The target was a SPOR domain-containing protein from an unclassified Azospirillum, possibly just one domain of it.

Target sequence: RAAPAATPAPTPAVVGGSGGWRVQLASVRSEGEAAAEWRRLAGRHSDALGGLSMHVAKVDLGPKGVFYRVQGAGADEARAKSVCAQLRAQNVGCVVVRP

Starting antibody Fv, numbered sequentially along each chain: VH: EVQLQESGPSLVKPSQTLSLTCSVTGDSIRRHAYSWIRKFPGNKLEYMGYISSSGMTAYHPSLKSRISITRDTSKNQHYLQLSSVTTEDTATYYCANAALDYWGEGTLVTVSA VL: DIVLTQSPATLSVTPGDSVSLSCRASQSVLKFLHWYQQKSHESPRLLIKYISTLESGIPSRFSGSGSGTDFTLSINSVETEDFGMYFCQQGFDYIYTFGGGTKLEIK

Here is the predicted structure of the unmutated complex.
Amino acid sequence: RAAPAATPAPTPAVVGGSGGWRVQLASVRSEGEAAAEWRRLAGRHSDALGGLSMHVAKVDLGPKGVFYRVQGAGADEARAKSVCAQLRAQNVGCVVVRP
Amino acid sequence: EVQLQESGPSLVKPSQTLSLTCSVTGDSIRRHAYSWIRKFPGNKLEYMGYISSSGMTAYHPSLKSRISITRDTSKNQHYLQLSSVTTEDTATYYCANAALDYWGEGTLVTVSA
Amino acid sequence: DIVLTQSPATLSVTPGDSVSLSCRASQSVLKFLHWYQQKSHESPRLLIKYISTLESGIPSRFSGSGSGTDFTLSINSVETEDFGMYFCQQGFDYIYTFGGGTKLEIK
């Protein structure tokens, strides 16, 4: 018996449950830059990043200053790896982030 | 057209730090990620790591304690440093873009007393 | 690390022969399997990306096939310029790995 055609479920907000893997795409100097960079990358790479949500991680690196890590959230491990593999093949840096 | 060129010393003594430069033309290193790869005698290729367009790095775990990839965006160059080298680090070193579709010419580095 | 095993290690052929080179991955790499050619004293050159997509400027006599863990590079009617090393490379895992290579040489 054929399964009904899958309708993509809305991606739930990531709140530390299953699918807590992320992909890190950039590290920038302000929240405004982080949001802009996410919009640029998610728009240009919608095949890879569609369904992931923006997550910005603020990191204080002491003498180097404060950075805002631009991340796509809401993936499981397999999705995060596949997203990074696809982006890196297009010359876009990407690091898988464990939950 | 993107072009990459490695430069640096061809001979390094054991325990020293190997330092190489990759000069990029035809692209800005602010836009794309770049990688270092080495080829050992016997044709074994090893991916060493990369530096992203924002300056974030990722390294092969076996090299993590010894490797550093950095960049100077004003010179459009990125750099490989590998500390505490042994004769087993003798290889041809290549820089490439992250997609590995553009490679430098490679530079042979011999580690010998 | 994902191990890529290439076979045969050496393939001796006459120009005009058609050949296939094998690459087997120790685990699935999905579609992220790429093929490179390296001639003596040259840098690796990307031939095929994503299993079967021919890179711009690569002759149509090259083709790729396979899925998951088993992959093949085929060359229809080998030309003298094709002799050299061929490597597969996986771009799926955090750490890219390469196969040990197949040497294509003149018989």

All structures and binding outcomes here came from computational prediction, and none was measured.

## Light-chain position 91

The first swap was light-chain G91->Q in CDR-L3, where the glycine only grazed target A85. Predicted binding was reduced, and the starting design remained the parent sequence. The variant could not be placed reliably on the target, so contacts offered no explanation.

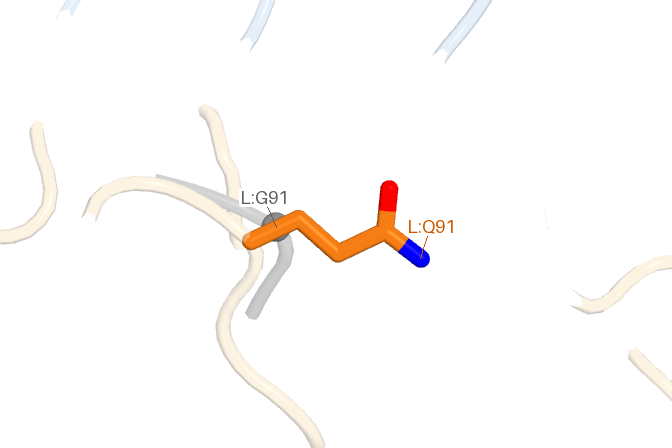
Light-chain G91->Q, with the old residue gray and the new one orange; target residues are blue in close-ups, but none is near enough to appear here. In every panel, a dashed line is a polar contact in that particular model; a bond that most other predictions lack is treated as absent in the text.

## Heavy-chain 99 with light-chain 91

Heavy-chain A99->T was paired with light-chain G91->R. A99, in CDR-H3, rested against target A89 and hydrogen-bonded through its backbone to target N91, while the glycine lay at the edge of target A85. Predicted binding fell sharply, and the pair was dropped. No dependable complex emerged, and neither swap could be blamed individually.

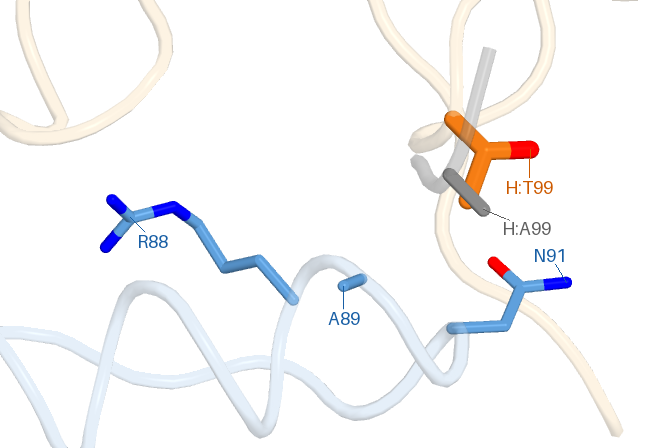
Heavy-chain A99->T beside target R88, A89 and N91.

## Heavy-chain position 58

Heavy-chain A58->L changed a CDR-H2 alanine that scarcely reached target V95. This improved predicted binding, and the variant became the parent sequence. Leucine packed against V95, probably because its longer nonpolar side chain bridged the gap to that hydrophobic strand residue.

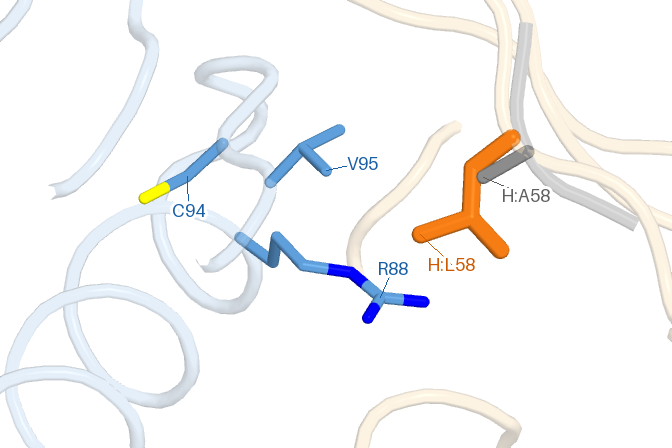
Heavy-chain A58->L with target R88, C94 and V95.

## Light-chain positions 94 and 96

Light-chain Y94->I and Y96->K replaced both tyrosines of CDR-L3. Y94 lay against target K81 and V96, with a backbone hydrogen bond to target R88, and Y96 both contacted and hydrogen-bonded to R88. Predicted binding was greatly reduced, so the parent sequence stood. There was no trustworthy pose to inspect. A lysine beside R88 might have brought charge repulsion, but it was never tested alone.

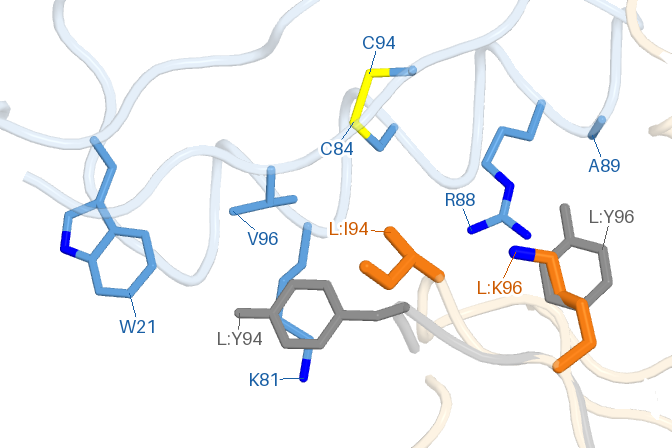
Light-chain Y94->I and Y96->K laid onto the parent sequence's pose, near target K81, R88 and V96.

## Light-chain position 92

Light-chain F92->Y added a hydroxyl to a CDR-L3 ring that leaned on target K81. The result was improved predicted binding, and the swap was carried forward. Tyrosine kept the same contact, with no new hydrogen bond to account for the gain. Its more polar rim may simply have suited the surroundings of a charged lysine.

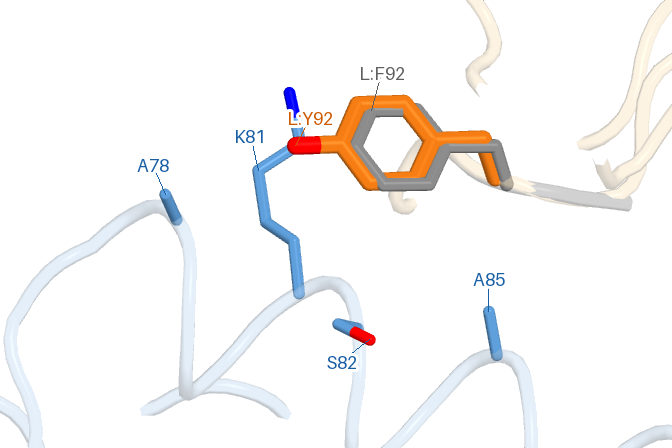
Light-chain F92->Y with target A78, K81, S82 and A85.

## Light-chain position 94

Next came light-chain Y94->D. In the current parent sequence, this tyrosine hydrogen-bonded to target E77, contacted target K81 and V96, and bonded to target R88 through its backbone. Predicted binding improved, and the aspartate joined the parent sequence.

D94 gave up the E77 and K81 contacts but kept the others, adding a salt bridge to R88 and a hydrogen bond to the V96 backbone. Light-chain F32 also picked up target S82. Pairing a negative charge with the arginine was likely worth more than the lost ring.

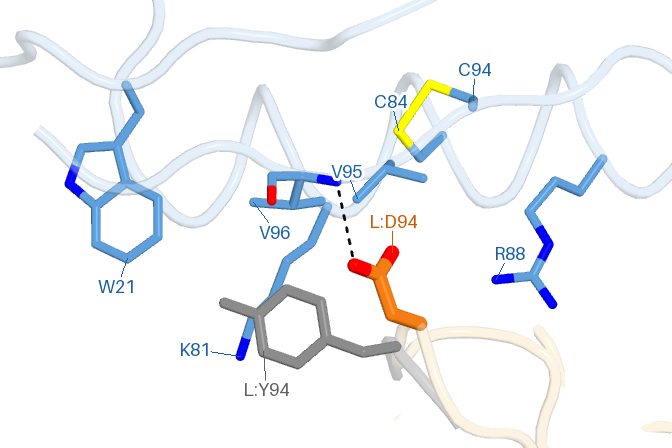
Light-chain Y94->D among target K81, R88, V95 and V96.

## Heavy-chain position 58 again

Heavy-chain L58->M exchanged the leucine on target V95 for a more flexible side chain. Predicted binding was essentially unchanged, and leucine stayed. Methionine also covered V95, although light-chain F32 lost target S82 and light-chain Y96 lost its hydrogen bond to target R88. Either nonpolar residue seemed long enough for the job.

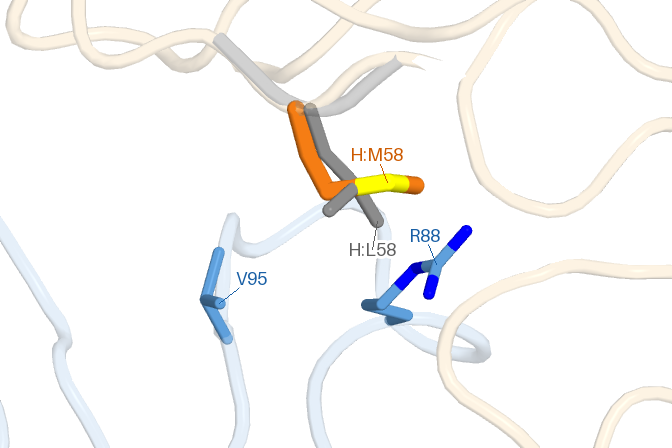
Heavy-chain L58->M near target R88 and V95.

## Light-chain position 32

Light-chain F32->S removed a CDR-L1 ring lying across S82, A85 and Q86 of the target helix. Predicted binding held about level, and the swap was not adopted. Serine only brushed A85, while heavy-chain A99 gained a backbone-to-backbone hydrogen bond with target R88. Either the ring contributed little or the new bond offset its loss.

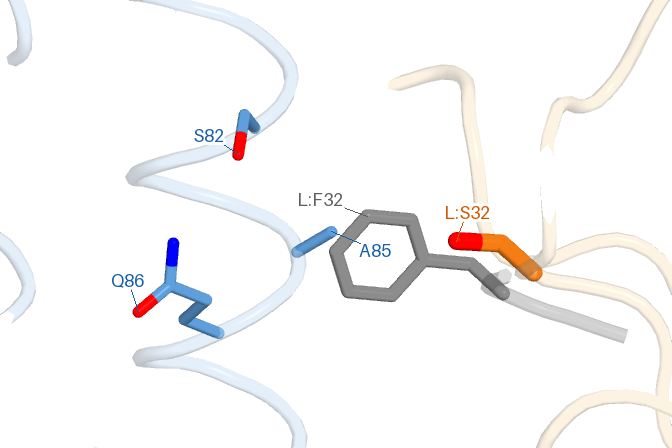
Light-chain F32->S facing target S82, A85 and Q86.

## Heavy-chain position 99

Heavy-chain A99->L enlarged the residue that touched target A89 and bonded to target N91. A large reduction in predicted binding ruled it out.

Leucine still met A89, but the backbone bond to N91 disappeared, as did the one from heavy-chain A33. Heavy-chain Y50 and M56 also lost contact with target G93 and A26, respectively. The extra bulk probably pushed the heavy chain away from the target loop.

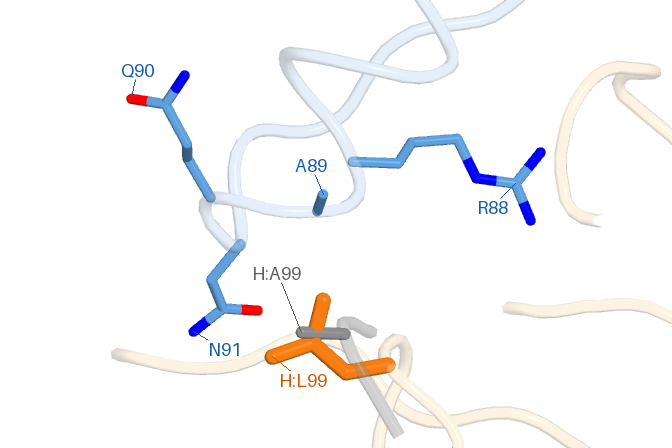
Heavy-chain A99->L against target R88, A89, Q90 and N91.

## Light-chain position 32 again

Light-chain F32->Y put a hydroxyl on the ring covering target S82, A85 and Q86. Predicted binding barely moved, leaving phenylalanine in place. Tyrosine retained S82 and A85 but not Q86. Together with the serine variant, this suggested a tolerant position.

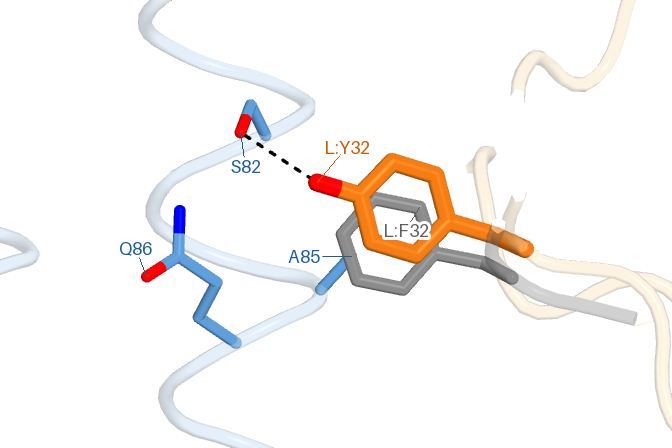
Light-chain F32->Y alongside target S82, A85 and Q86.

## Light-chain position 91 again

Light-chain G91->D introduced an acid where glycine skimmed target A85. It reduced predicted binding and was discarded.

The backbones of light-chain D91, light-chain D93 and heavy-chain A99 gained hydrogen bonds to target R88, while heavy-chain Y47 and the light-chain D94 backbone lost theirs. The new aspartate formed no salt bridge. It seemed to reshuffle the network around R88 into a less favorable arrangement.

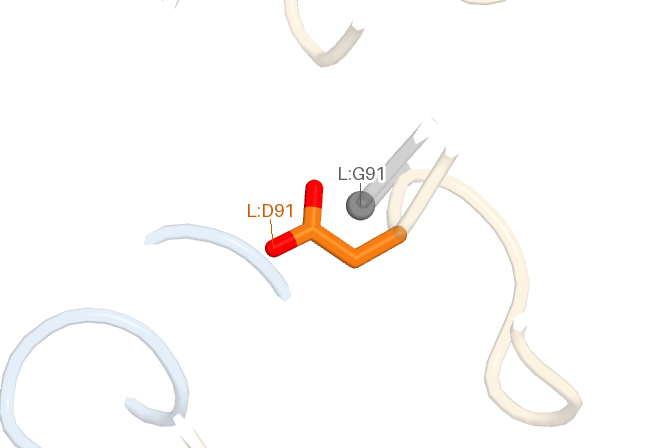
Light-chain G91->D, with no target residue close enough to draw.

## Light-chain position 96

Light-chain Y96->H shrank the ring that packed against target R88 and hydrogen-bonded to it. Predicted binding was about the same, so the parent sequence kept tyrosine.

Histidine preserved the packing without the bond. R88 also lost its bonds to heavy-chain Y47 and the light-chain D94 backbone, and its contact with heavy-chain Y50. New backbone bonds from heavy-chain A99 and light-chain G91 and Y92 may have compensated.

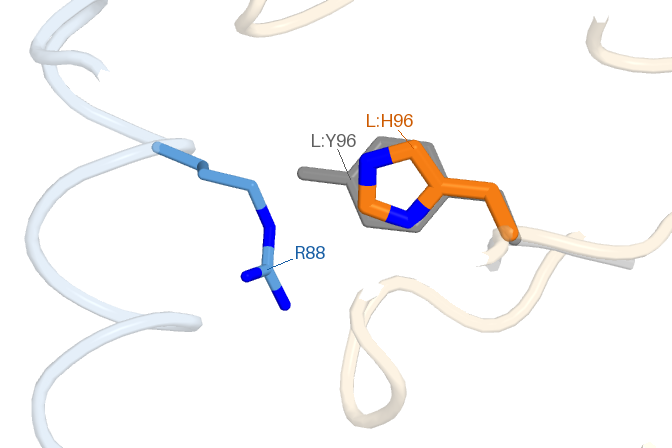
Light-chain Y96->H next to target R88.

## Heavy-chain position 99 again

Heavy-chain A99->D placed a charge at the alanine contacting target A89 and N91. Predicted binding dropped steeply, and alanine was retained.

Like leucine, aspartate touched A89 but lost the backbone bond to N91, and light-chain F32 slipped off target S82. With both nonpolar and acidic replacements faring badly, limited room was the simplest inference. That would also fit the earlier pair containing threonine.

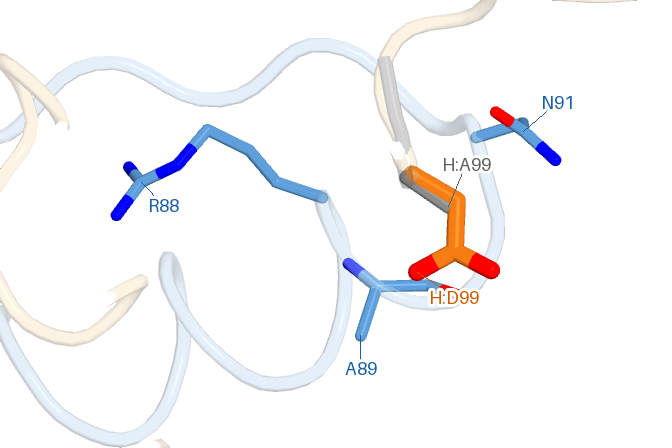
Heavy-chain A99->D near target R88, A89 and N91.

## Heavy-chain 50 with light-chain 91

This variant combined heavy-chain Y50->V with light-chain G91->R. Y50, in CDR-H2, lay against target R88 and G93 and hydrogen-bonded to the backbone of target C94, whereas the glycine hardly met target A85. Predicted binding was improved, and both swaps entered the parent sequence.

Valine made only marginal contact with R88, as did the new arginine with target A85 and A89. Heavy-chain A99 gained a backbone-to-backbone bond with R88, and light-chain F32 lost target Q86. These contacts did not readily explain the gain, and neither swap could take the credit alone. Still, the arginine had also been in a pair that fared badly, so its effect apparently depended on context or was masked there.

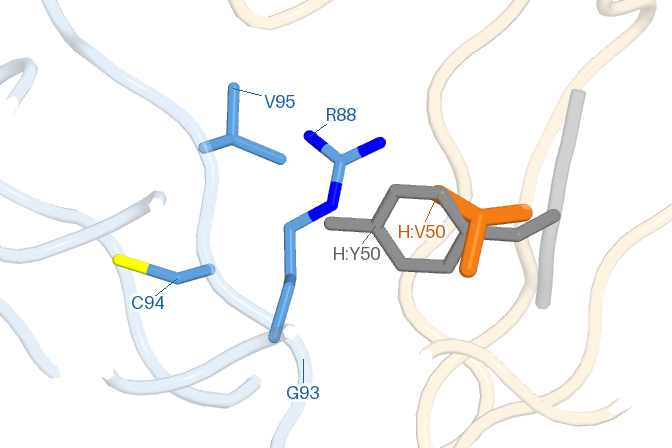
Heavy-chain Y50->V with target R88, G93, C94 and V95.

## Heavy-chain positions 54 and 97

Heavy-chain S54->F was combined with heavy-chain N97->D. S54, in CDR-H2, touched target A26 and hydrogen-bonded to the backbone of target S27, while N97, in CDR-H3, contacted and hydrogen-bonded to target N91. Predicted binding was reduced, and neither was kept.

Phenylalanine reached target A26, V28 and E37 but lacked the S27 bond, and aspartate preserved both N91 interactions. Heavy-chain M56 lost its packing with A26, and heavy-chain A98 its packing with N91. The bulky ring or the added charge could have been responsible.

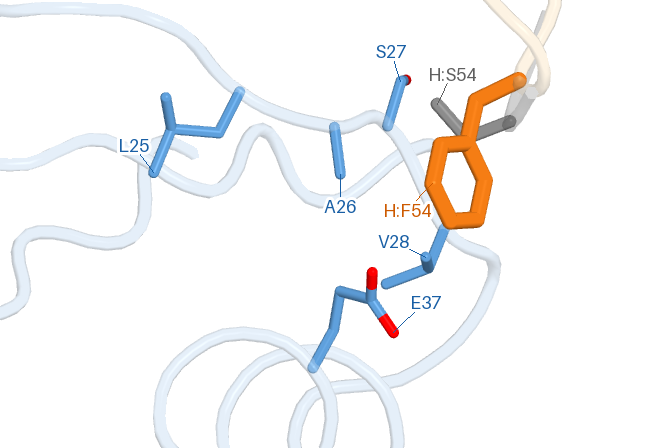
Heavy-chain S54->F with target A26, S27, V28 and E37.

## The resulting design and the target's preferences

The best design carried heavy-chain Y50->V and A58->L, plus light-chain G91->R, F92->Y and Y94->D. Its predicted binding was greatly improved over the start, with a confidently modelled interface.

Final sequence: VH: EVQLQESGPSLVKPSQTLSLTCSVTGDSIRRHAYSWIRKFPGNKLEYMGVISSSGMTLYHPSLKSRISITRDTSKNQHYLQLSSVTTEDTATYYCANAALDYWGEGTLVTVSA VL: DIVLTQSPATLSVTPGDSVSLSCRASQSVLKFLHWYQQKSHESPRLLIKYISTLESGIPSRFSGSGSGTDFTLSINSVETEDFGMYFCQQRYDDIYTFGGGTKLEIK

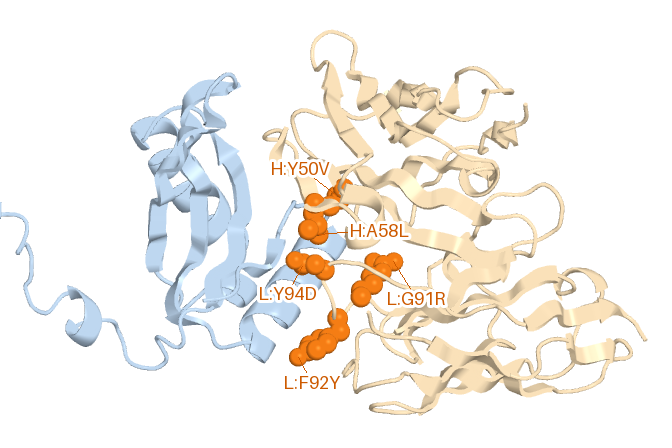
The whole final complex, target pale blue and binder pale orange, with side chains that differ from the start as orange spheres.

The predictions favored a binder organized around target R88 and N91. R88 was best served by an acid at light-chain 94 and a ring at light-chain 96, with heavy-chain Y47 adding a hydrogen bond. N91 was held by heavy-chain H32, A33, N97, A98 and A99, largely through backbone bonds, and the models favored keeping position 99 as small as alanine.

On either side, target V95 preferred leucine or methionine at heavy-chain 58, and target K81 suited light-chain Y92 and formed a salt bridge with light-chain D93. Heavy-chain M56 spanned target Q24 to A26 and G93 to V95, while heavy-chain S54 bonded to the target S27 backbone. Light-chain 32 was permissive.

The predictions argued against bulk or charge at heavy-chain 99, against glutamine or aspartate at light-chain 91, and against the pairs light-chain Y94->I with Y96->K and heavy-chain S54->F with N97->D. Heavy-chain V50 and light-chain R91 were favored only as tested, together.